Client: The target is the RNA polymerase sigma-70 region 2 domain-containing protein from Flavivirga rizhaonensis: MNNKIFSNKELMERVKRSDHKAYKLLYERLWESLYIKAFSMLGDKDLAKDVIQDIWISLWEGRSEIKNDNIEGYLMNAVRFKVYNEFRNLKYQNYLLS

The starting antibody Fv, numbered sequentially along each chain, is: VH: EVQLVESGGGLVKPGGSLRLSCAASGFTFDEYFMSWVRQTPEKRLEWVATILPYIDLTYFPDSVQGRFTISRDNAKNSLYLQMNSLRAEDTAVYYCARVDDDNNPGSFDSWGQGTTVTVSS VL: DIVMTQTPLSLSVTPGQPASISCKSSQSLLAIFGINFLNWYLQKPGQSPQLLIYLASSRASGVPDRFSGSGSGTDFTLKISRVEAEDVGVYYCLQLLGLRGTFGGGTKVEIK

Co-folded model of the target and the binder:
């Protein structure tokens, strides 16, 4: 499957049909920009990697239920909310240790 | 068009308090990290506070920790900086700034015009 | 506690000549994929700071191509290939990671 032939929308339609090759291509196209967003907010390489890994796992597991036709925007928003949850967890842990 | 308008600056004596406001428009305010950055008379830029959207989590440098409080009212698209126990070294122009995590990640991509705070006896 | 050291403190440049500004960080700003989280700002007289360069080498929208950023790790450079009158002002580098920011001391650029 040629990376340049298919749009991200087309790849996501194939992902909904459990196409592993389309999923890999979508990951390869988007992984770096998602990581840059997560890391710029978190400032921690390992937390940023965990956020991105969780998002891609969740995309695959929930692939048939996603209705957004802008997969790039969907995933960027998912990064933002996942980062918020990481900060919420850190704030709660620091509160308990004080 | 993104707009940030600061207000509330003025002259105040050491030990006094002042509250700055920033009115935001042209973007979805409640989804952005927001910061205050100040510029001293010597033209040095200093970050002074950051607040997350939806979570009351805030960050400050040691120079203002315990004296300044940052808050936001997402319903009013407004950001605030409460400054207590003011010192002469807090004299600066205070800017409201938006933290970008999308087009220009890791940057302050939009700044207001600034409001001047002078702490003098 | 990242310290940003900017040199020179000021530049006086003949119009049309190049200018170069250095920024050094006390810790590496390098992330994976070879990405460095370093910004450059220009504050023109009487104006608020404006973003020129993000991710060390990417120009913000509307920034002329005579501005270029380079460097990696701890050493970064902003170059202006041909200084114009509108480029006068104070230039700052910034690191902004994990909601905390540190600016360089600034470099004043003037036309002589």
């Amino acid at each position: 499957m040629n990376n340049k032939i298919f749009s991200n929308k087309e790849l996501m339609e194939r992902v909904k049909r459990s196409d592993h090759k389309a999923y890999k291509l979508l990951y390869e196209r988007l992984w770096e920009s998602l990581y840059i967003k997560a890391f710029s907010m978190l400032g921690d390489k390992d937390l940023a990697k965990d956020v991105i890994q969780d998002i891609w796992i969740s995309l695959w597991e929930g692939r048939s239920e996603i209705k957004n036709d802008n997969i790039e925007g969907y995933l960027m928003n998912a990064v933002r909310f996942k980062v918020y949850n990481e900060f919420r967890n850190l704030k709660y842990q620091n509160y308990l240790l004080s | 068009e993104v707009q940030l308008v600061e207000s509330g600056g003025g002259l105040v004596k050491p030990g006094g308090s002042l509250r700055l406001s920033c009115a935001a428009s042209g973007f979805t305010f409640d989804e952005y990290f927001m910061s205050w950055v100040r510029q001293t008379p010597e033209k040095r830029l200093e970050w002074v506070a950051t607040i997350l959207p939806y979570i009351d989590l805030t960050y400050f440098p040691d120079s203002v920790q315990g004296r300044f409080t940052i808050s936001r009212d997402n319903a009013k698209n407004s950001l605030y900086l409460q400054m207590n126990s003011l010192r002469a070294e807090d004299t600066a122009v205070y800017y409201c700034a938006r933290v970008d995590d999308d087009n220009n990640p890791g940057s302050f991509d939009s700044w207001g015009q600034g409001t001047t705070v002078t702490v003098s006896s | 506690d990242i310290v940003m050291t900017q040199t020179p403190l000021s530049l006086s440049v003949t119009p049309g000549q190049p200018a170069s500004i250095s920024c050094k960080s006390s810790q590496s700003l390098l992330a994976i994929f070879g990405i460095n989280f370093l910004n450059w700002y220009l504050q023109k007289p009487g104006q608020s700071p404006q973003l020129l360069i993000y991710l060390a080498s990417s120009r913000a929208s509307g920034v002329p191509d005579r501005f270029s950023g380079s460097g990696s790790g701890t050493d970064f450079t902003l170059k202006i290939s041909r200084v114009e009158a509108e480029d006068v002002g104070v230039y700052y580098c910034l690191q902004l990671l994990g909601l905390r920011g540190t600016f360089g001391g600034g470099t004043k650029v003037e036309i002589k």

Consultant: All the structures and outcomes here come from computational prediction, not from experimental measurement.

Client: What do heavy-chain Y59M and light-chain I32V do?

Consultant: The starting design has no reliable placement on the target, so neither original residue has a known partner. The pair is predicted to be neutral. The placement stays uncertain, and the parent sequence is unchanged.

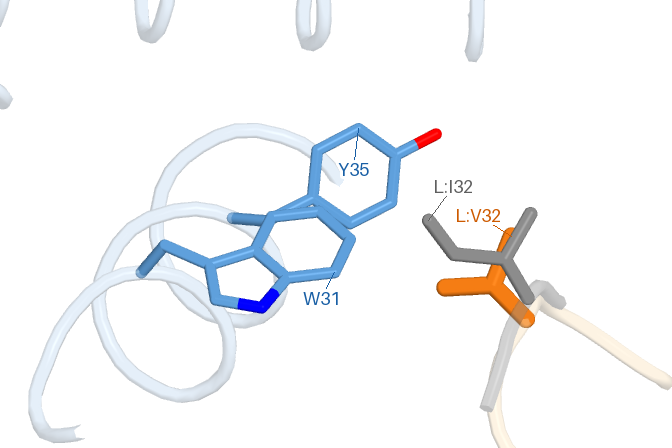
Light-chain I32V is shown with target W31 and Y35, with the old side chain gray, the new one orange and target residues blue. Only one of the repeated predictions is pictured each time, with dashes for its possible hydrogen bonds; some don't hold up in repeat predictions, and the text doesn't count them.

Client: What about heavy-chain Y54W with light-chain F37I?

Consultant: Again, the old residues have no dependable contacts. This design is predicted to be deleterious and is dropped. Its pose is also uncertain, so contacts cannot explain the result.

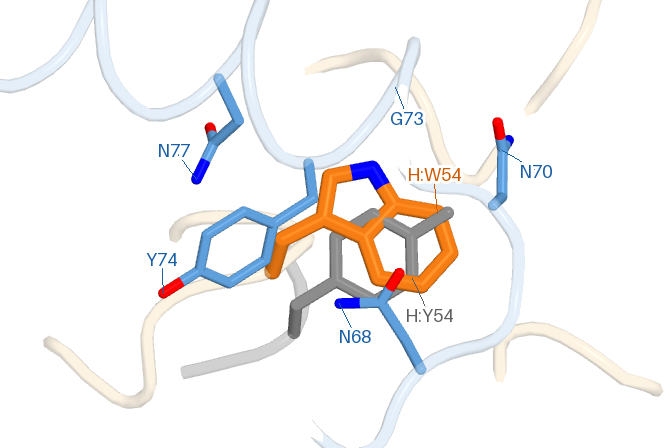
Heavy-chain Y54W is shown with target N68, N70, G73, Y74 and N77, the old binder overlaid on the new pose.

Client: And light-chain L97I, in CDR-L3?

Consultant: L97 has no assignable partner either. The mutation is predicted to stabilize the complex, and it enters the parent sequence. A credible pose emerges, with I97 against target F39 and G43. Isoleucine branches closer to the backbone than leucine, which may fit this surface better.

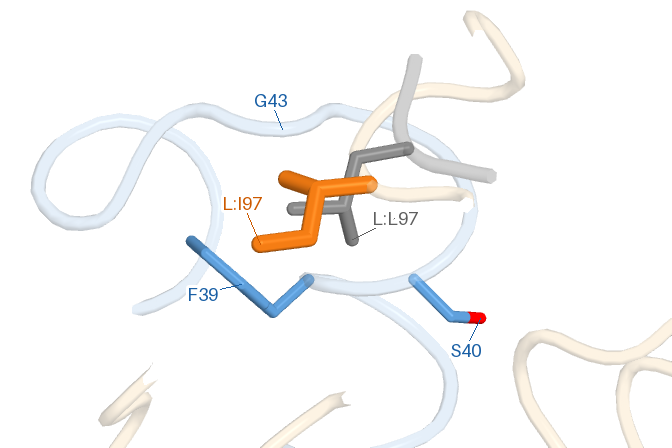
Light-chain L97I is shown with target F39, S40 and G43.

Client: How does light-chain F37E fare?

Consultant: F37, in CDR-L1, rests against target I36, F39 and S40. Glutamate is predicted to be strongly deleterious, so F37 stays. The pose becomes unreliable again, probably because a charged group is a poor substitute for an aromatic ring on a largely hydrophobic patch.

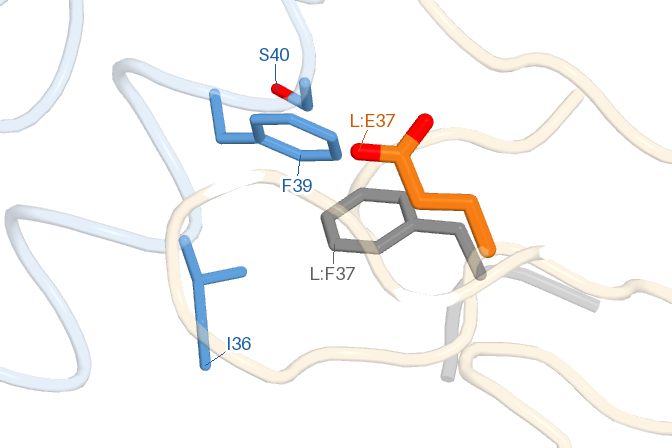
Light-chain F37E is shown with target I36, F39 and S40, the variant overlaid on the earlier pose.

Client: What happens with light-chain L30Y?

Consultant: L30, in CDR-L1, hydrogen bonds through its backbone to target K45. The change is predicted to destabilize the complex and is not kept. Y30 preserves that bond, and heavy-chain D101 gains contact with target K37, so the contacts do not account for the decline.

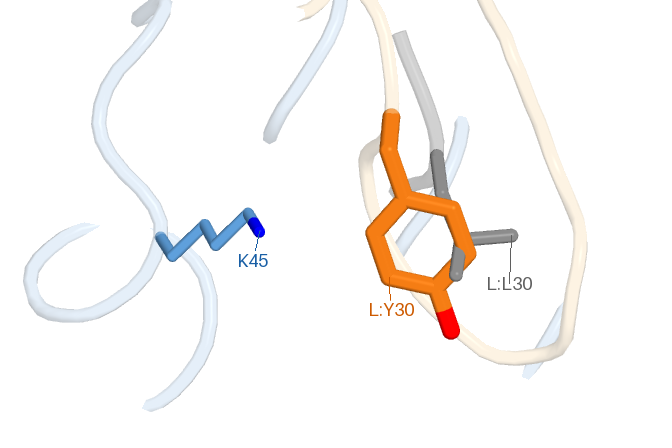
Light-chain L30Y is shown with target K45.

Client: What about heavy-chain P53E with light-chain S58K?

Consultant: P53, in CDR-H2, lies against target Y84, while S58 has no consistent partner. The pair is predicted to be beneficial, and both carry forward. E53 forms a salt bridge with target R80 and a hydrogen bond to Y84, while heavy-chain F33 shifts from Y84 to R80. Heavy-chain D101 loses its backbone bond to target K37. With K58 making no lasting contact, the glutamate's polar bonds are the likelier cause, though neither mutation is seen alone.

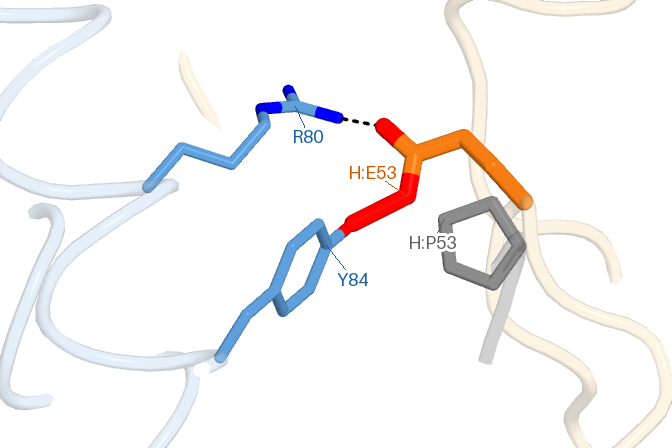
Heavy-chain P53E is shown with target R80 and Y84.

Client: Suppose the heavy chain takes F33W, Y54V and D101Y.

Consultant: F33 touches target M41 and R80, Y54 touches Y84, and D101, in CDR-H3, forms salt bridges with K37 and R80. The combination is predicted to be neutral, leaving the parent sequence as it is. W33 meets target M41, V83 and F87, V54 still reaches Y84, and Y101 lies against K37, S40 and M41. The new packing may offset the loss of those salt bridges and of the bond from heavy-chain E53 to target Y84.

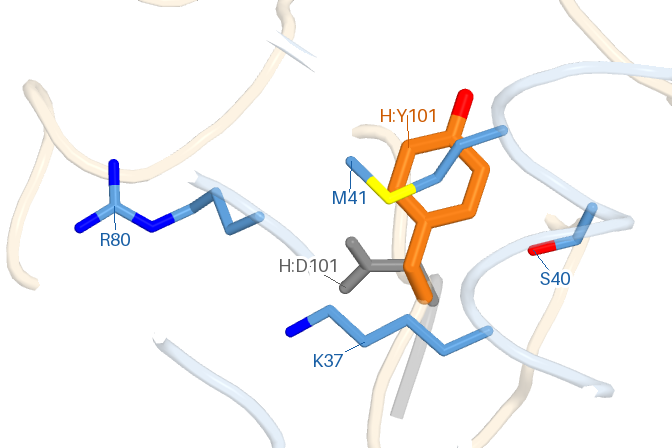
Heavy-chain D101Y is shown with target K37, S40, M41 and R80.

Client: And heavy-chain Y54F with light-chain I32P?

Consultant: Y54 sits against target Y84, and I32, in CDR-L1, against W31 and Y35. Together they are predicted to destabilize the complex severely, and both are discarded. F54 retains Y84, while P32 keeps Y35 but trades W31 for K45. Proline may distort the loop, although the heavy-chain mutation could contribute.

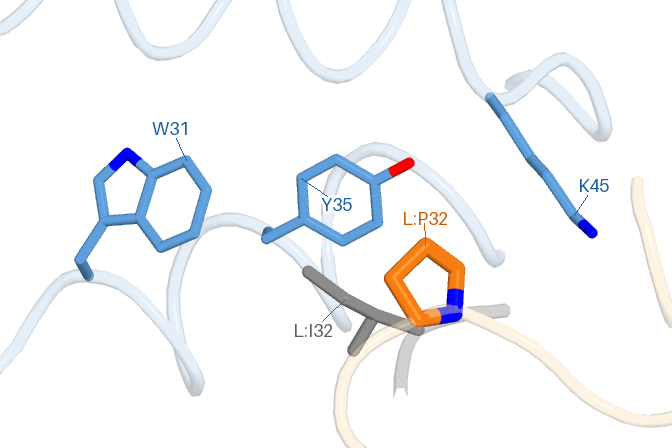
Light-chain I32P is shown with target W31, Y35 and K45.

Client: What do heavy-chain Y32S, Y54P and T58K do?

Consultant: Of these, only Y54 has a steady partner, target Y84. This design is predicted to be beneficial and becomes the parent sequence. P54 stays on Y84, while S32 and K58 have no steady contacts. Heavy-chain F33 regains target Y84, I55 reaches F87, and E53 bonds to Y84 through its backbone but loses its salt bridge to R80. That bridge therefore looks dispensable here. Proline may shape CDR-H2 to suit the target's aromatic residues, but its effect is not isolated.

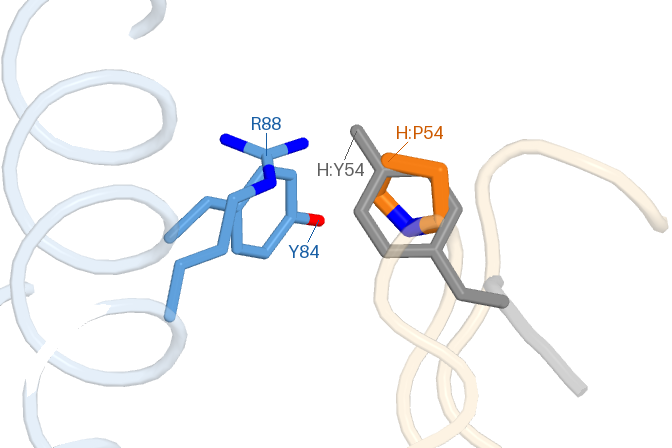
Heavy-chain Y54P is shown with target Y84 and R88.

Client: How about heavy-chain E31W with light-chain F37Y?

Consultant: E31, in CDR-H1, makes a backbone hydrogen bond to target R80, and F37 covers I36, F39 and S40. The pair is predicted to be highly deleterious, so neither is kept. W31 holds its bond and packs against target R80, F81 and Y84. Y37 keeps its partners and adds a hydrogen bond to the I36 backbone. However, heavy-chain F33 leaves target R80, and light-chain A31 loses its backbone bond to target Y35. The larger side chains may unsettle their neighbors.

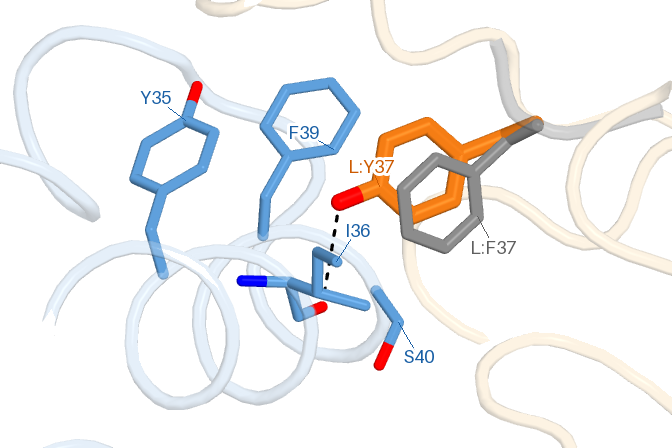
Light-chain F37Y is shown with target Y35, I36, F39 and S40.

Client: What does heavy-chain D56S change?

Consultant: D56, in CDR-H2, only grazes target K91. Serine is predicted to be neutral, and the parent sequence keeps D56. S56 brushes K91 just as lightly, suggesting that the charge contributes little here.

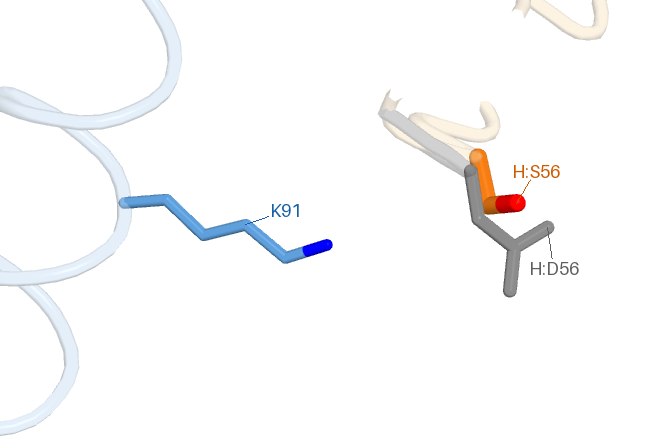
Heavy-chain D56S is shown with target K91.

Client: And light-chain L30W with L55H?

Consultant: L30 has its backbone bond to target K45, and L55, in CDR-L2, leans on I36. These mutations are predicted to destabilize the complex and are set aside. W30 keeps the bond and adds packing on K45, but H55 hardly reaches I36, and light-chain I35 loses target E32. The more polar histidine may suit I36 poorly, though the earlier tyrosine result also casts suspicion on an aromatic at light-chain 30.

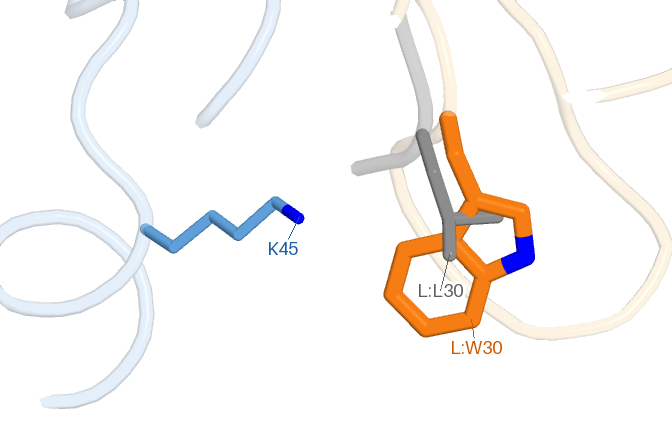
Light-chain L30W is shown with target K45.

Client: What about light-chain G98K?

Consultant: G98, in CDR-L3, shares a backbone-to-backbone hydrogen bond with target S40. Lysine is predicted to be strongly deleterious, so glycine remains. K98 keeps the bond and touches target L42 and G43, but light-chain I97 loses G43, L99 loses M41, and A31 loses its bond to Y35. A long side chain probably crowds this close approach.

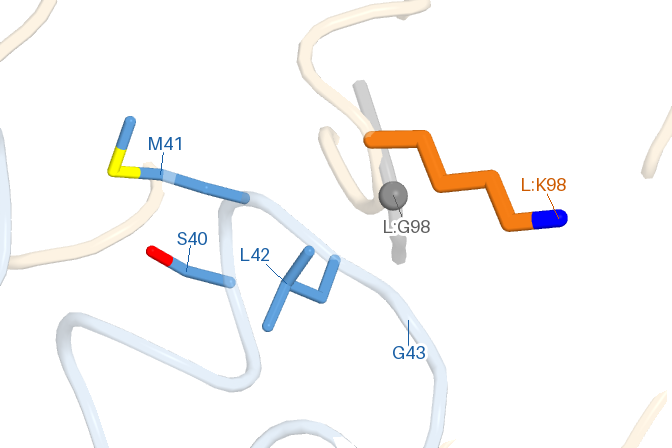
Light-chain G98K is shown with target S40, M41, L42 and G43.

Client: And light-chain A31D?

Consultant: A31, in CDR-L1, touches target F39 and bonds through its backbone to Y35. Aspartate is predicted to destabilize the complex markedly and is rejected. D31 lies against Y35 with neither original interaction, while light-chain L30 loses its bond to target K45 and I32 loses target W31. A carboxylate likely fits poorly beside these aromatic rings and shifts the loop.

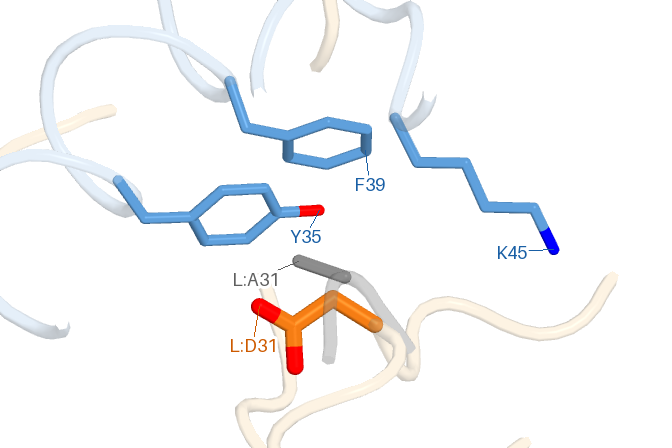
Light-chain A31D is shown with target Y35, F39 and K45.

Client: What happens with heavy-chain I55F and G106H plus light-chain I32M?

Consultant: I55 contacts target Y84, F87 and R88, G106 skims S40, and I32 touches W31 and Y35. The set is predicted to be very deleterious and is not carried forward. F55 keeps Y84 but swaps F87 and R88 for F81, H106 meets S40, and M32 touches Y35 and K49. Heavy-chain D102 loses its salt bridge to target K37, and light-chain A31 its bond to Y35. Added bulk may displace the loops, but no single mutation can be blamed.

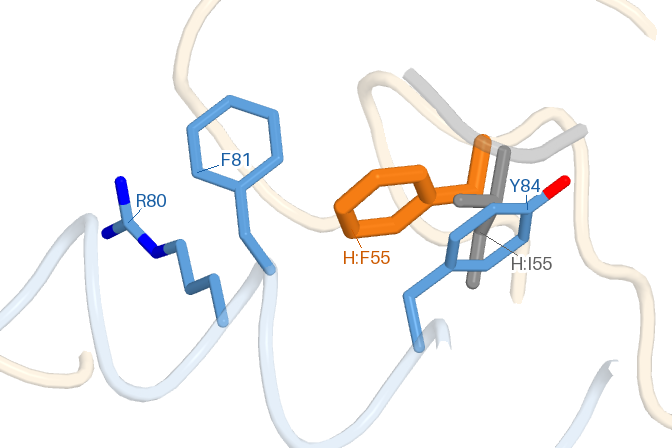
Heavy-chain I55F is shown with target R80, F81 and Y84, the old binder overlaid on the new pose.

Client: And heavy-chain D101I and P105G with light-chain I32F?

Consultant: D101 forms salt bridges with target K37 and R80, plus a backbone bond to K37. P105 rests on target I36, and I32 on W31 and Y35. This design is predicted to stabilize the complex, and all three mutations are kept. I101 packs against target K37 and M41, while G105 only brushes I36 and S40. F32 contacts target Y35, K45 and K49, and its backbone bonds to Y35 as light-chain A31 loses that bond. Heavy-chain D102 bridges K37 and R80, which may free position 101 for hydrophobic packing. The individual contributions remain unresolved.

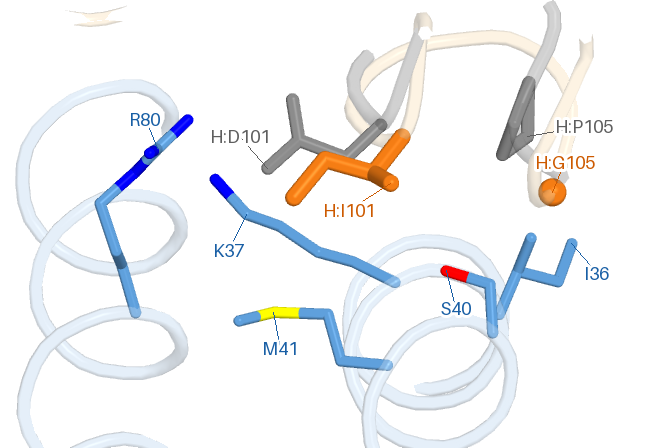
Heavy-chain D101I and P105G are shown with target I36, K37, S40, M41 and R80.

Client: Which design is best overall?

Consultant: That one, which is predicted to bind far better than the start and has a confidently modelled interface. It carries heavy-chain Y32S, P53E, Y54P, T58K, D101I and P105G, and light-chain I32F, S58K and L97I: VH: EVQLVESGGGLVKPGGSLRLSCAASGFTFDESFMSWVRQTPEKRLEWVATILEPIDLKYFPDSVQGRFTISRDNAKNSLYLQMNSLRAEDTAVYYCARVDIDNNGGSFDSWGQGTTVTVSS VL: DIVMTQTPLSLSVTPGQPASISCKSSQSLLAFFGINFLNWYLQKPGQSPQLLIYLASKRASGVPDRFSGSGSGTDFTLKISRVEAEDVGVYYCLQLIGLRGTFGGGTKVEIK

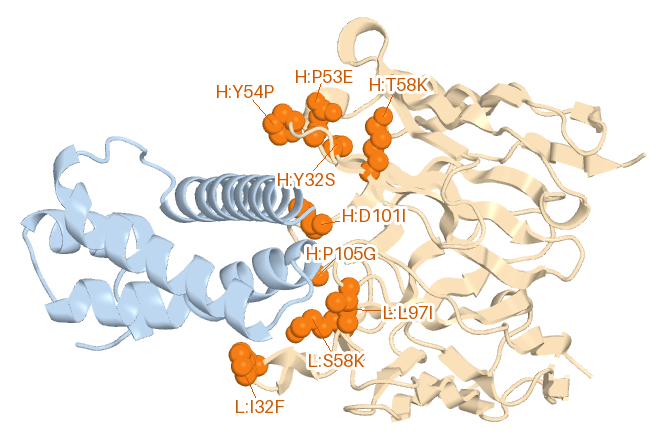
The final complex is shown with the target pale blue, the binder pale orange and side chains that differ from the start as orange spheres.

Client: So what does this target want from a binder?

Consultant: The predictions favor hydrophobic coverage of the target helix spanning W31 to M41. Light-chain F32 and F33 supply aromatic rings near Y35, F37 and L55 cover I36, and I97 and L99 meet F39 and M41. Small light-chain A31 and G98 appear to allow a close fit, with backbone bonds from light-chain 30, 32 and 98 to target K45, Y35 and S40.

On the heavy chain, they favor aromatic F33 and compact, nonpolar P54, I55 and L57 around target Y84 and F87. I101 packs on target M41, beside an acidic D102 that pairs with K37 and R80. Several of these residues arrive together or are never varied, so their separate importance is uncertain.

The predictions disfavor acidic side chains at light-chain 31 and 37, lysine at light-chain 98 and, less severely, large aromatics at light-chain 30. Extra contacts from a bigger side chain tend not to help when its neighbors lose theirs.